The target is Group-specific protein from Bacillus.

Target sequence: MGSLFDVIADIILFYPRNDMKLKHHIAKLSELEWFRNLHEDPKYTSLIWSNRKFKKFILSSTNMETLIKSEKKQKEFVHLVQDEYKKRR

Starting binder: SFPAMLRAAMNGEYTQAEKRQLERDIRTLRRRVARLKRRHATVAPAAKAETDPEEGDRLDAEPSTLRYQIVGTATQALELMIVLIVAQAQ

The predicted pose of the binder on its target:
Amino acid sequence: MGSLFDVIADIILFYPRNDMKLKHHIAKLSELEWFRNLHEDPKYTSLIWSNRKFKKFILSSTNMETLIKSEKKQKEFVHLVQDEYKKRR
Amino acid sequence: SFPAMLRAAMNGEYTQAEKRQLERDIRTLRRRVARLKRRHATVAPAAKAETDPEEGDRLDAEPSTLRYQIVGTATQALELMIVLIVAQAQ
């Protein structure tokens, strides 16, 4: 019985909650063609999934809704991802 | 598969030898979880403490992978524990 609780605790403590939320937010953003084009480009896929700044930005529901609604913010996000790729080359 | 194993356990289809094998498999999985947790504890603090964005991104890769491995392995252990508990109740 005690070992059962230890196993359950490990599952809870190590569950990758932010990765699951990120997956959901990326799926929603991918309903938009501009985001699909960015995300499907191998240069940028890794940045969107692995870069702390872009992950944190997308994890915010407010920021995700802004990206859905605002063409200005969409262009800014695309430029930021592209600039980060160039910087890391 | 877990559903099939659970059904077999509920139907009393596990022999004593098979129950002992479940116990061994559970111990093996739990030892693996313990190793993965030790590795995570070794690598995660440096990643968390890193302030440089590019180095932080690089250091984050292993702790992230380890979380998935720990959860997956622990879930497997939990499934076998449930099967064993049910099999022992028959």

All structures and binding outcomes here are predictions from a modeled interface, not measurements.

## Variant 1: P53G, A77L

The binder's loop residue P53 grazes target R88, and A77 on helix 3 just reaches target V7. P53G with A77L is predicted to be tolerated, without benefit, so the starting binder remains the parent sequence. L77 rests against V7 and binder D52 pairs with target R52, but binder R30 loses its hold on target S3, D6 and V7, possibly cancelling the gains.

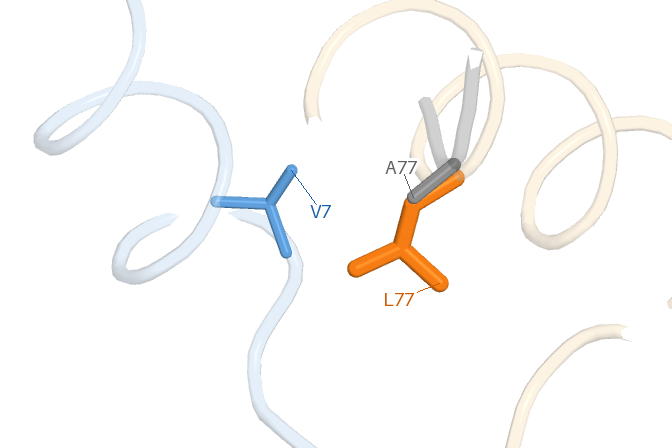
A77L beside target V7, with the old side chain gray, the new one orange and target residues blue. The close-ups each come from a single predicted structure, whose polar contacts are dashed; a bond that most other predictions lack is treated as absent in the text.

## Variant 2: A77L

A77L alone enlarges the alanine near target V7. Predicted binding is about unchanged, and the mutation is set aside. Leucine again covers V7 while binder R30 loses the same contacts, suggesting that the two compete for this patch.

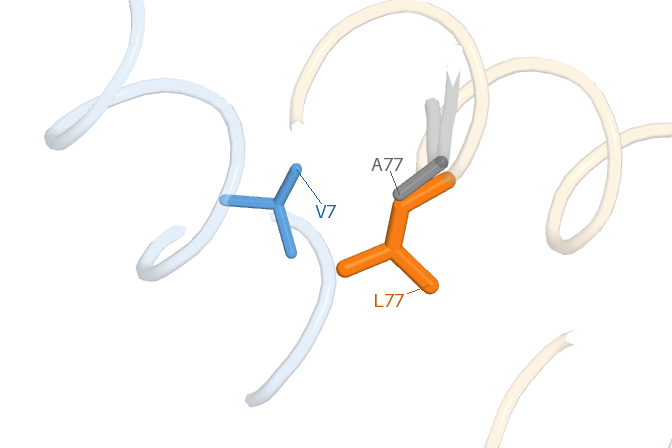
A77L with target V7.

## Variant 3: D57E, Y68F, A77L

Two more helix 3 mutations join A77L. D57E lengthens an acid that bonds to target N51, R88 and the R52 backbone, and Y68F removes a hydroxyl bonded to target D19. The variant is predicted to bind better and becomes the parent sequence. E57 keeps the R88 salt bridge and reaches target S50, while F68 still lies against target P16, D19 and M20. Since A77L alone is neutral, D57E or Y68F probably contributes, but neither is isolated.

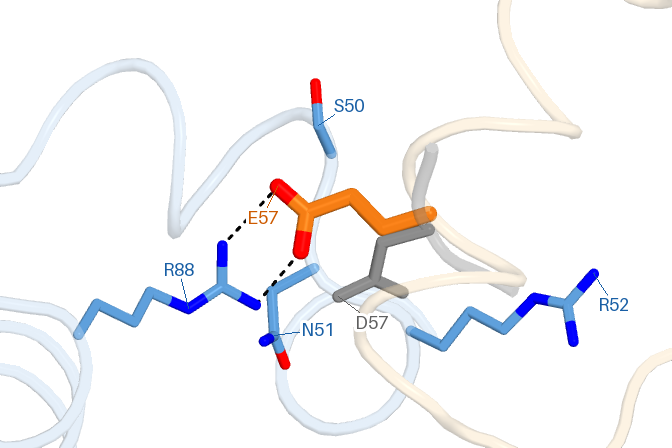
D57E among target S50, N51, R52 and R88.

## Variant 4: T75I, L78Y

On helix 3, T75 skims target I11 and L78 contacts target I8. With T75I and L78Y, the design is about as likely to bind, by the model, and the parent sequence stays. I75 meets I11 and Y78 spans target L4 and I8, so extra bulk on this hydrophobic patch seems to add little.

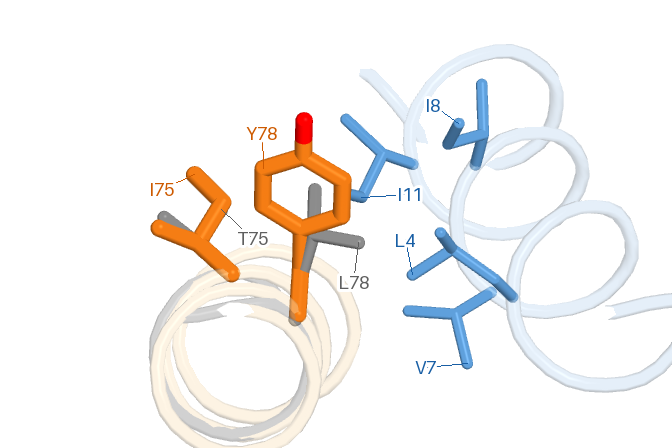
L78Y and T75I facing target L4, V7, I8 and I11.

## Variant 5: A74L

A74L enlarges a helix 3 residue touching target I11. It is predicted to be tolerated but no improvement, and is not kept. Leucine also reaches target V7 and D10, while binder K37 and V71 lose packing against D10 and I11 respectively, apparently an even trade.

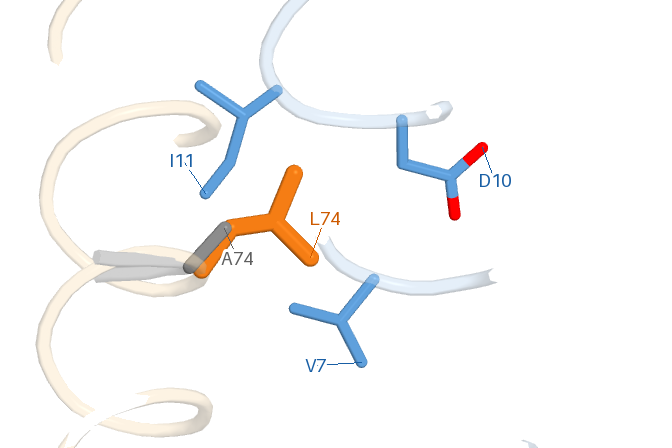
A74L beside target V7, D10 and I11.

## Variant 6: P53G

P53G replaces the loop proline, which now brushes target R52. It is predicted to be advantageous and is carried forward. Glycine makes no lasting contact, but binder E57 gains a hydrogen bond to target N51, and binder L78 reaches target L4. A looser loop may help helix 3 settle, though the neutral result of variant 1 suggests this depends on the surrounding sequence.

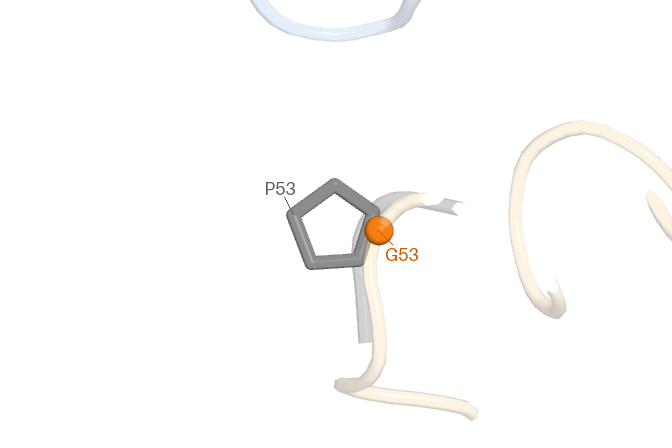
P53G, with no target residue close enough to draw.

## Variant 7: K37H, A74K, L77I

K37H replaces the helix 2 lysine that pairs with target D10 and leans on target F14. A74K and L77I alter the contacts with target I11 and V7. The variant is predicted to bind far worse and is dropped. K74 takes over the D10 salt bridge, H37 keeps only F14, and I77 loses V7. A charge beside hydrophobic I11 and the lost packing could both be costly.

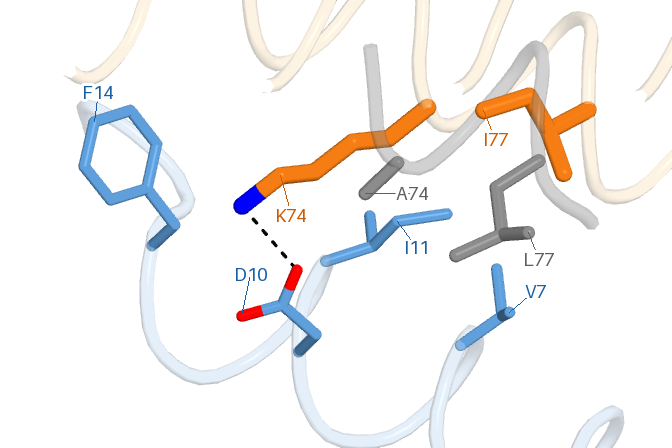
A74K and L77I near target V7, D10, I11 and F14.

## Variant 8: R30K, K37Q, E54Y

R30K changes a helix 2 residue in faint contact with target M1 and G2, while K37Q and E54Y remove charges paired with target D10 and R88. This design is much less likely to bind, by the model, and is discarded. It cannot be placed reliably on the target, so blaming the missing salt bridges is an inference.

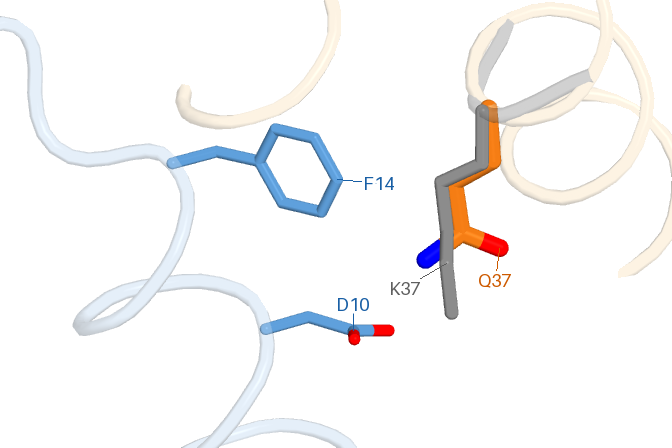
K37Q laid onto the parent's pose, near target D10 and F14.

## Variant 9: R30Y, A74P, L77V

R30Y sits by the target's N terminus, and A74P and L77V replace residues touching target I11 and V7. The combination is predicted to be highly damaging and is not kept. No dependable bound arrangement emerges. Proline may distort helix 3, although its effect is not separated from the others.

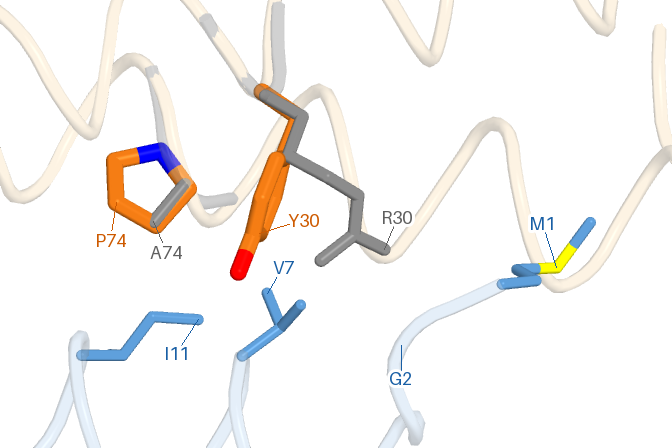
A74P and R30Y on the parent's pose, with target M1, G2, V7 and I11.

## Variant 10: E57Q, D60E, R67F

E57Q, D60E and R67F change helix 3 residues that form salt bridges with target R88, R52 and D19, respectively. The variant is predicted to bind much worse, and the parent sequence stands. Its placement is uncertain, but losing the charges at 57 and 67 is a plausible cause.

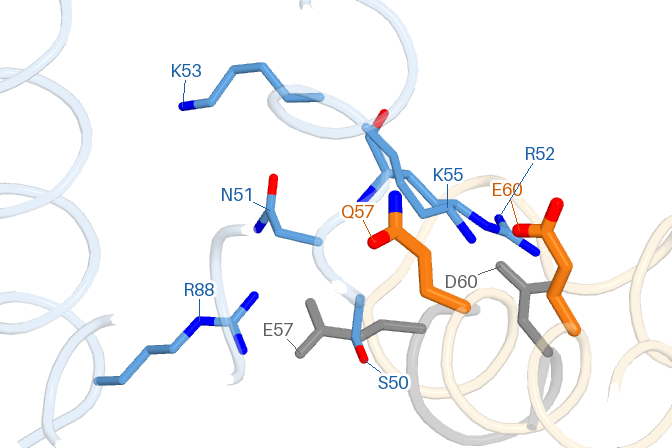
E57Q and D60E on the parent's pose, near target N51, R52, K55 and R88.

## Variant 11: V33I, L84Q

V33I enlarges a helix 2 residue that grazes target D10, and L84Q replaces a helix 3 leucine with no consistent target contact. The pair is predicted to be very damaging and is dropped. Neither position gains contacts, while binder A47 and G56 lose backbone hydrogen bonds to target R52. Contacts at the mutated sites do not explain the result.

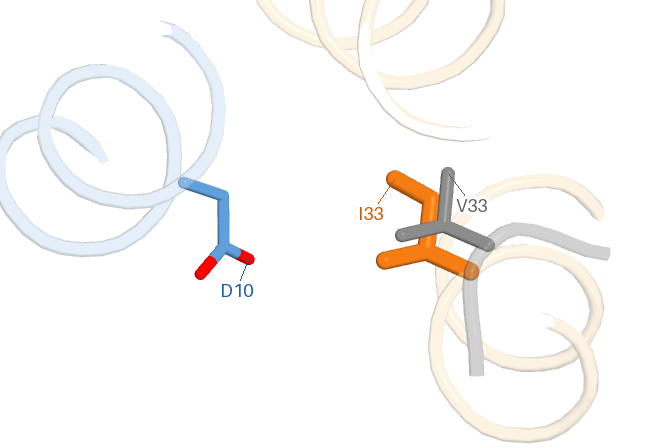
V33I near target D10.

## Variant 12: K37Y, G56R

K37Y removes the lysine paired with target D10, and G56R replaces a helix 3 glycine whose backbone bonds to target R52. By the model, the variant is far less likely to bind, and it is discarded. No reliable complex is predicted. The lost salt bridge or repulsion between the new arginine and R52 could be responsible.

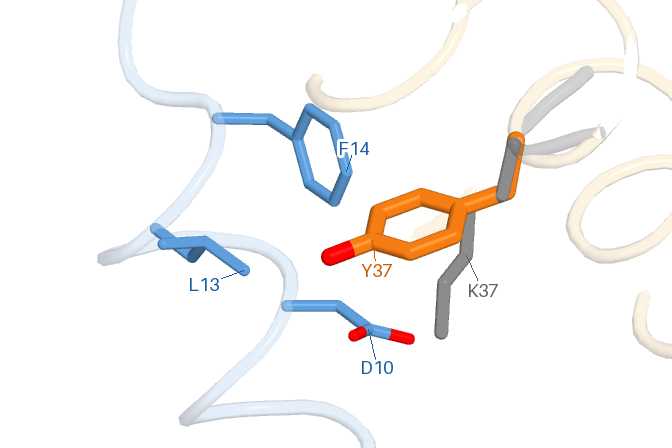
K37Y on the parent's pose, beside target D10, L13 and F14.

## Variant 13: A47Y, E54Q

A47Y alters a helix 2 residue whose backbone bonds to target R52, and E54Q neutralizes a partner of target R88. The design is predicted to bind far worse and is not kept. Q54 touches R88 without a salt bridge, binder positions 47, 50 and 56 release R52, and binder R67 loses its pairing with target D19. This wider disruption may account for the decline.

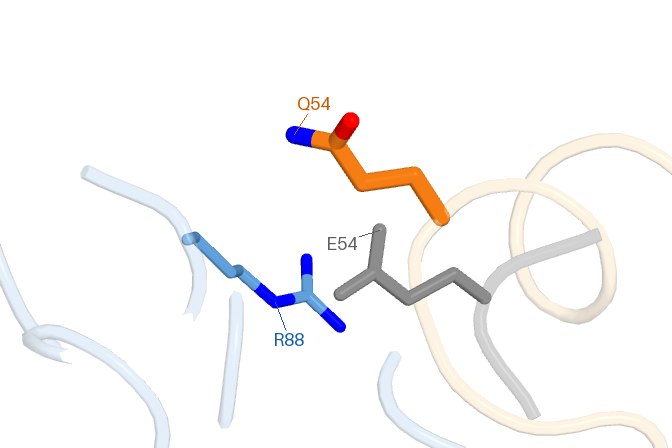
E54Q beside target R88.

## Variant 14: E57S, T75V

E57S shortens the residue contacting target S50, N51 and R88, while T75V changes one skimming target I11. Together they are predicted to be strongly damaging and are dropped. Serine bonds to the S50 backbone and valine meets I11, but R88 loses its salt bridges to binder positions 54 and 57, and target D19 loses its bridge to binder R67. The new contacts seemingly cannot replace those charge pairs.

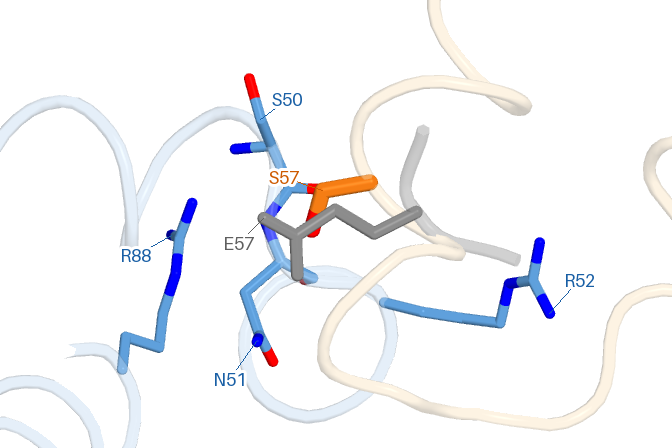
E57S among target S50, N51, R52 and R88.

## Variant 15: K19M

K19M changes a helix 2 residue outside the interface. It is predicted to be tolerated, and the parent sequence stays. Methionine does not engage the target either, which probably explains the neutral result.

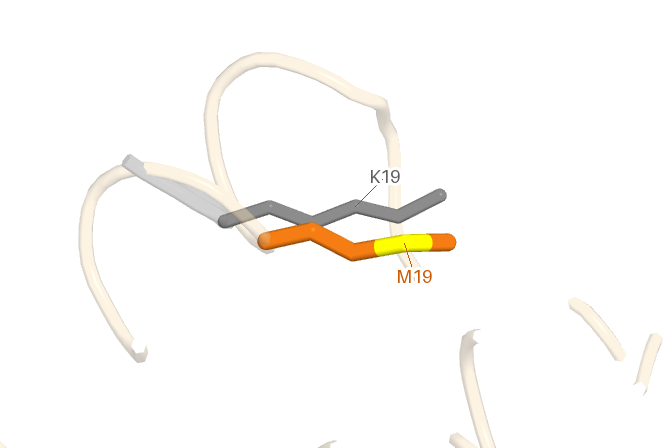
K19M, with no target residue in drawing range.

## Variant 16: T51E

T51E puts an acid at a loop position with no stable target contact. The variant is predicted to bind much worse and is set aside. E51 contacts target R52 and bonds to it through the backbone, but binder A47, E50 and G56 lose their own backbone bonds to it. The new interaction appears to displace a more useful network.

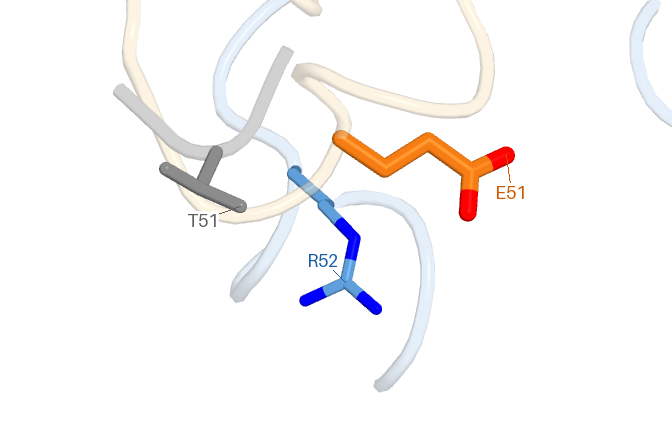
T51E beside target R52, with the old binder laid onto the new pose.

## Variant 17: E54Y, R67Y

E54Y and R67Y put tyrosines in place of the charged partners of target R88 and D19. The design is much less likely to bind, by the model, and is discarded. Its position on the target is unresolved, though uncharged rings are presumably poor substitutes at these polar sites.

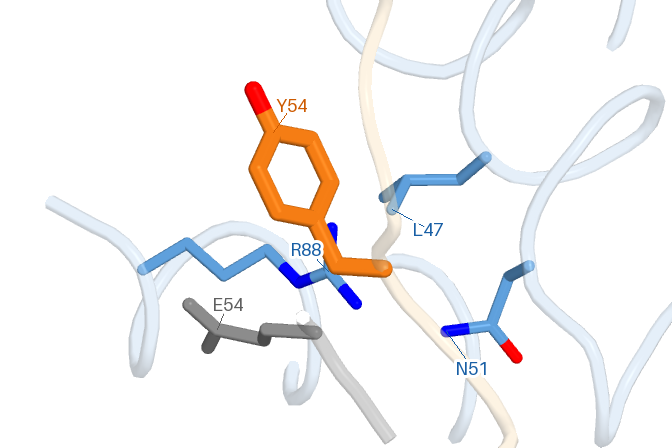
E54Y on the parent's pose, near target L47, N51 and R88.

## Variant 18: T51E, P63L

T51E in the loop is combined with P63L in helix 3, and neither original residue holds a target contact. The variant is predicted to bind better, and both mutations are kept. E51 only brushes target R52, and the backbone bonds to that arginine survive. Binder D52 and D60 gain salt bridges to target R52 and K55 respectively, while binder E54 loses its bridge to target R88 but also its unfavorable proximity to target E84.

Adding P63L thus reverses the outcome of T51E, although L63 makes no lasting target contact. Removing a helical proline may reposition helix 3 and the loop, but P63L is untested alone.

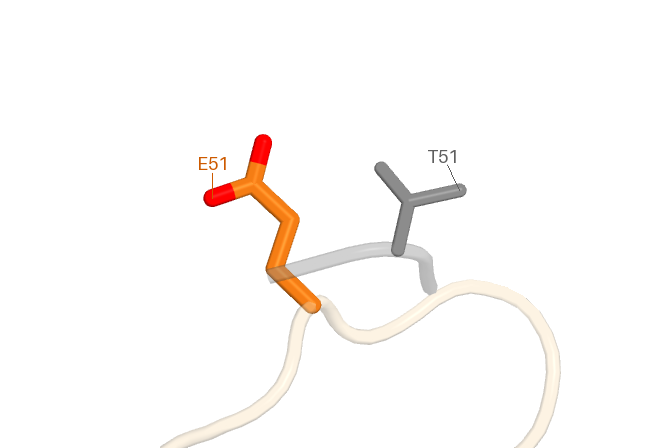
T51E, with no target residue near enough to show.

## What the predictions favor

Variant 18 is the best design overall. It carries T51E, P53G, D57E, P63L, Y68F and A77L, and is predicted to bind far better than the starting binder.

Final sequence: SFPAMLRAAMNGEYTQAEKRQLERDIRTLRRRVARLKRRHATVAPAAKAEEDGEEGERLDAELSTLRFQIVGTATQLLELMIVLIVAQAQ

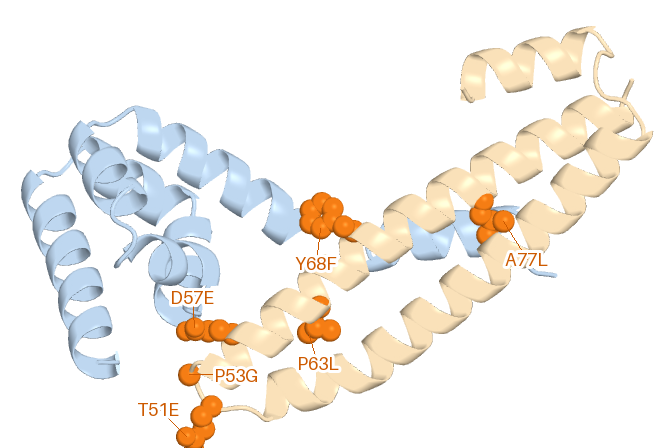
The final complex, with the target pale blue, the binder pale orange and side chains changed from the start as orange spheres.

The predictions favor a hydrophobic face on helix 3, with I70, V71, A74, L77, L78, M81 and I85 covering target L4, V7, I8, I11, F14 and Y15, and an aromatic residue at 68 against target P16. Extra bulk at 74, 75 or 78 brings no predicted gain.

Around that face, they favor complementary charges: binder K37 for target D10, R67 for target D19, E57 for target R88, D52 and D60 for target R52, and D60 also for target K55. The binder's backbone at A47 and E50 holds R52 as well. Glycine at 53 and, alongside E51, leucine at 63 seem to help indirectly.

The main things to avoid are removing the charges at 37, 57 or 67, disturbing the backbone bonds to target R52, and placing lysine or proline at 74. V33I with L84Q is also disfavored. Apart from T51E alone, the predicted losses all come from combined mutations, so the cost of each remains uncertain.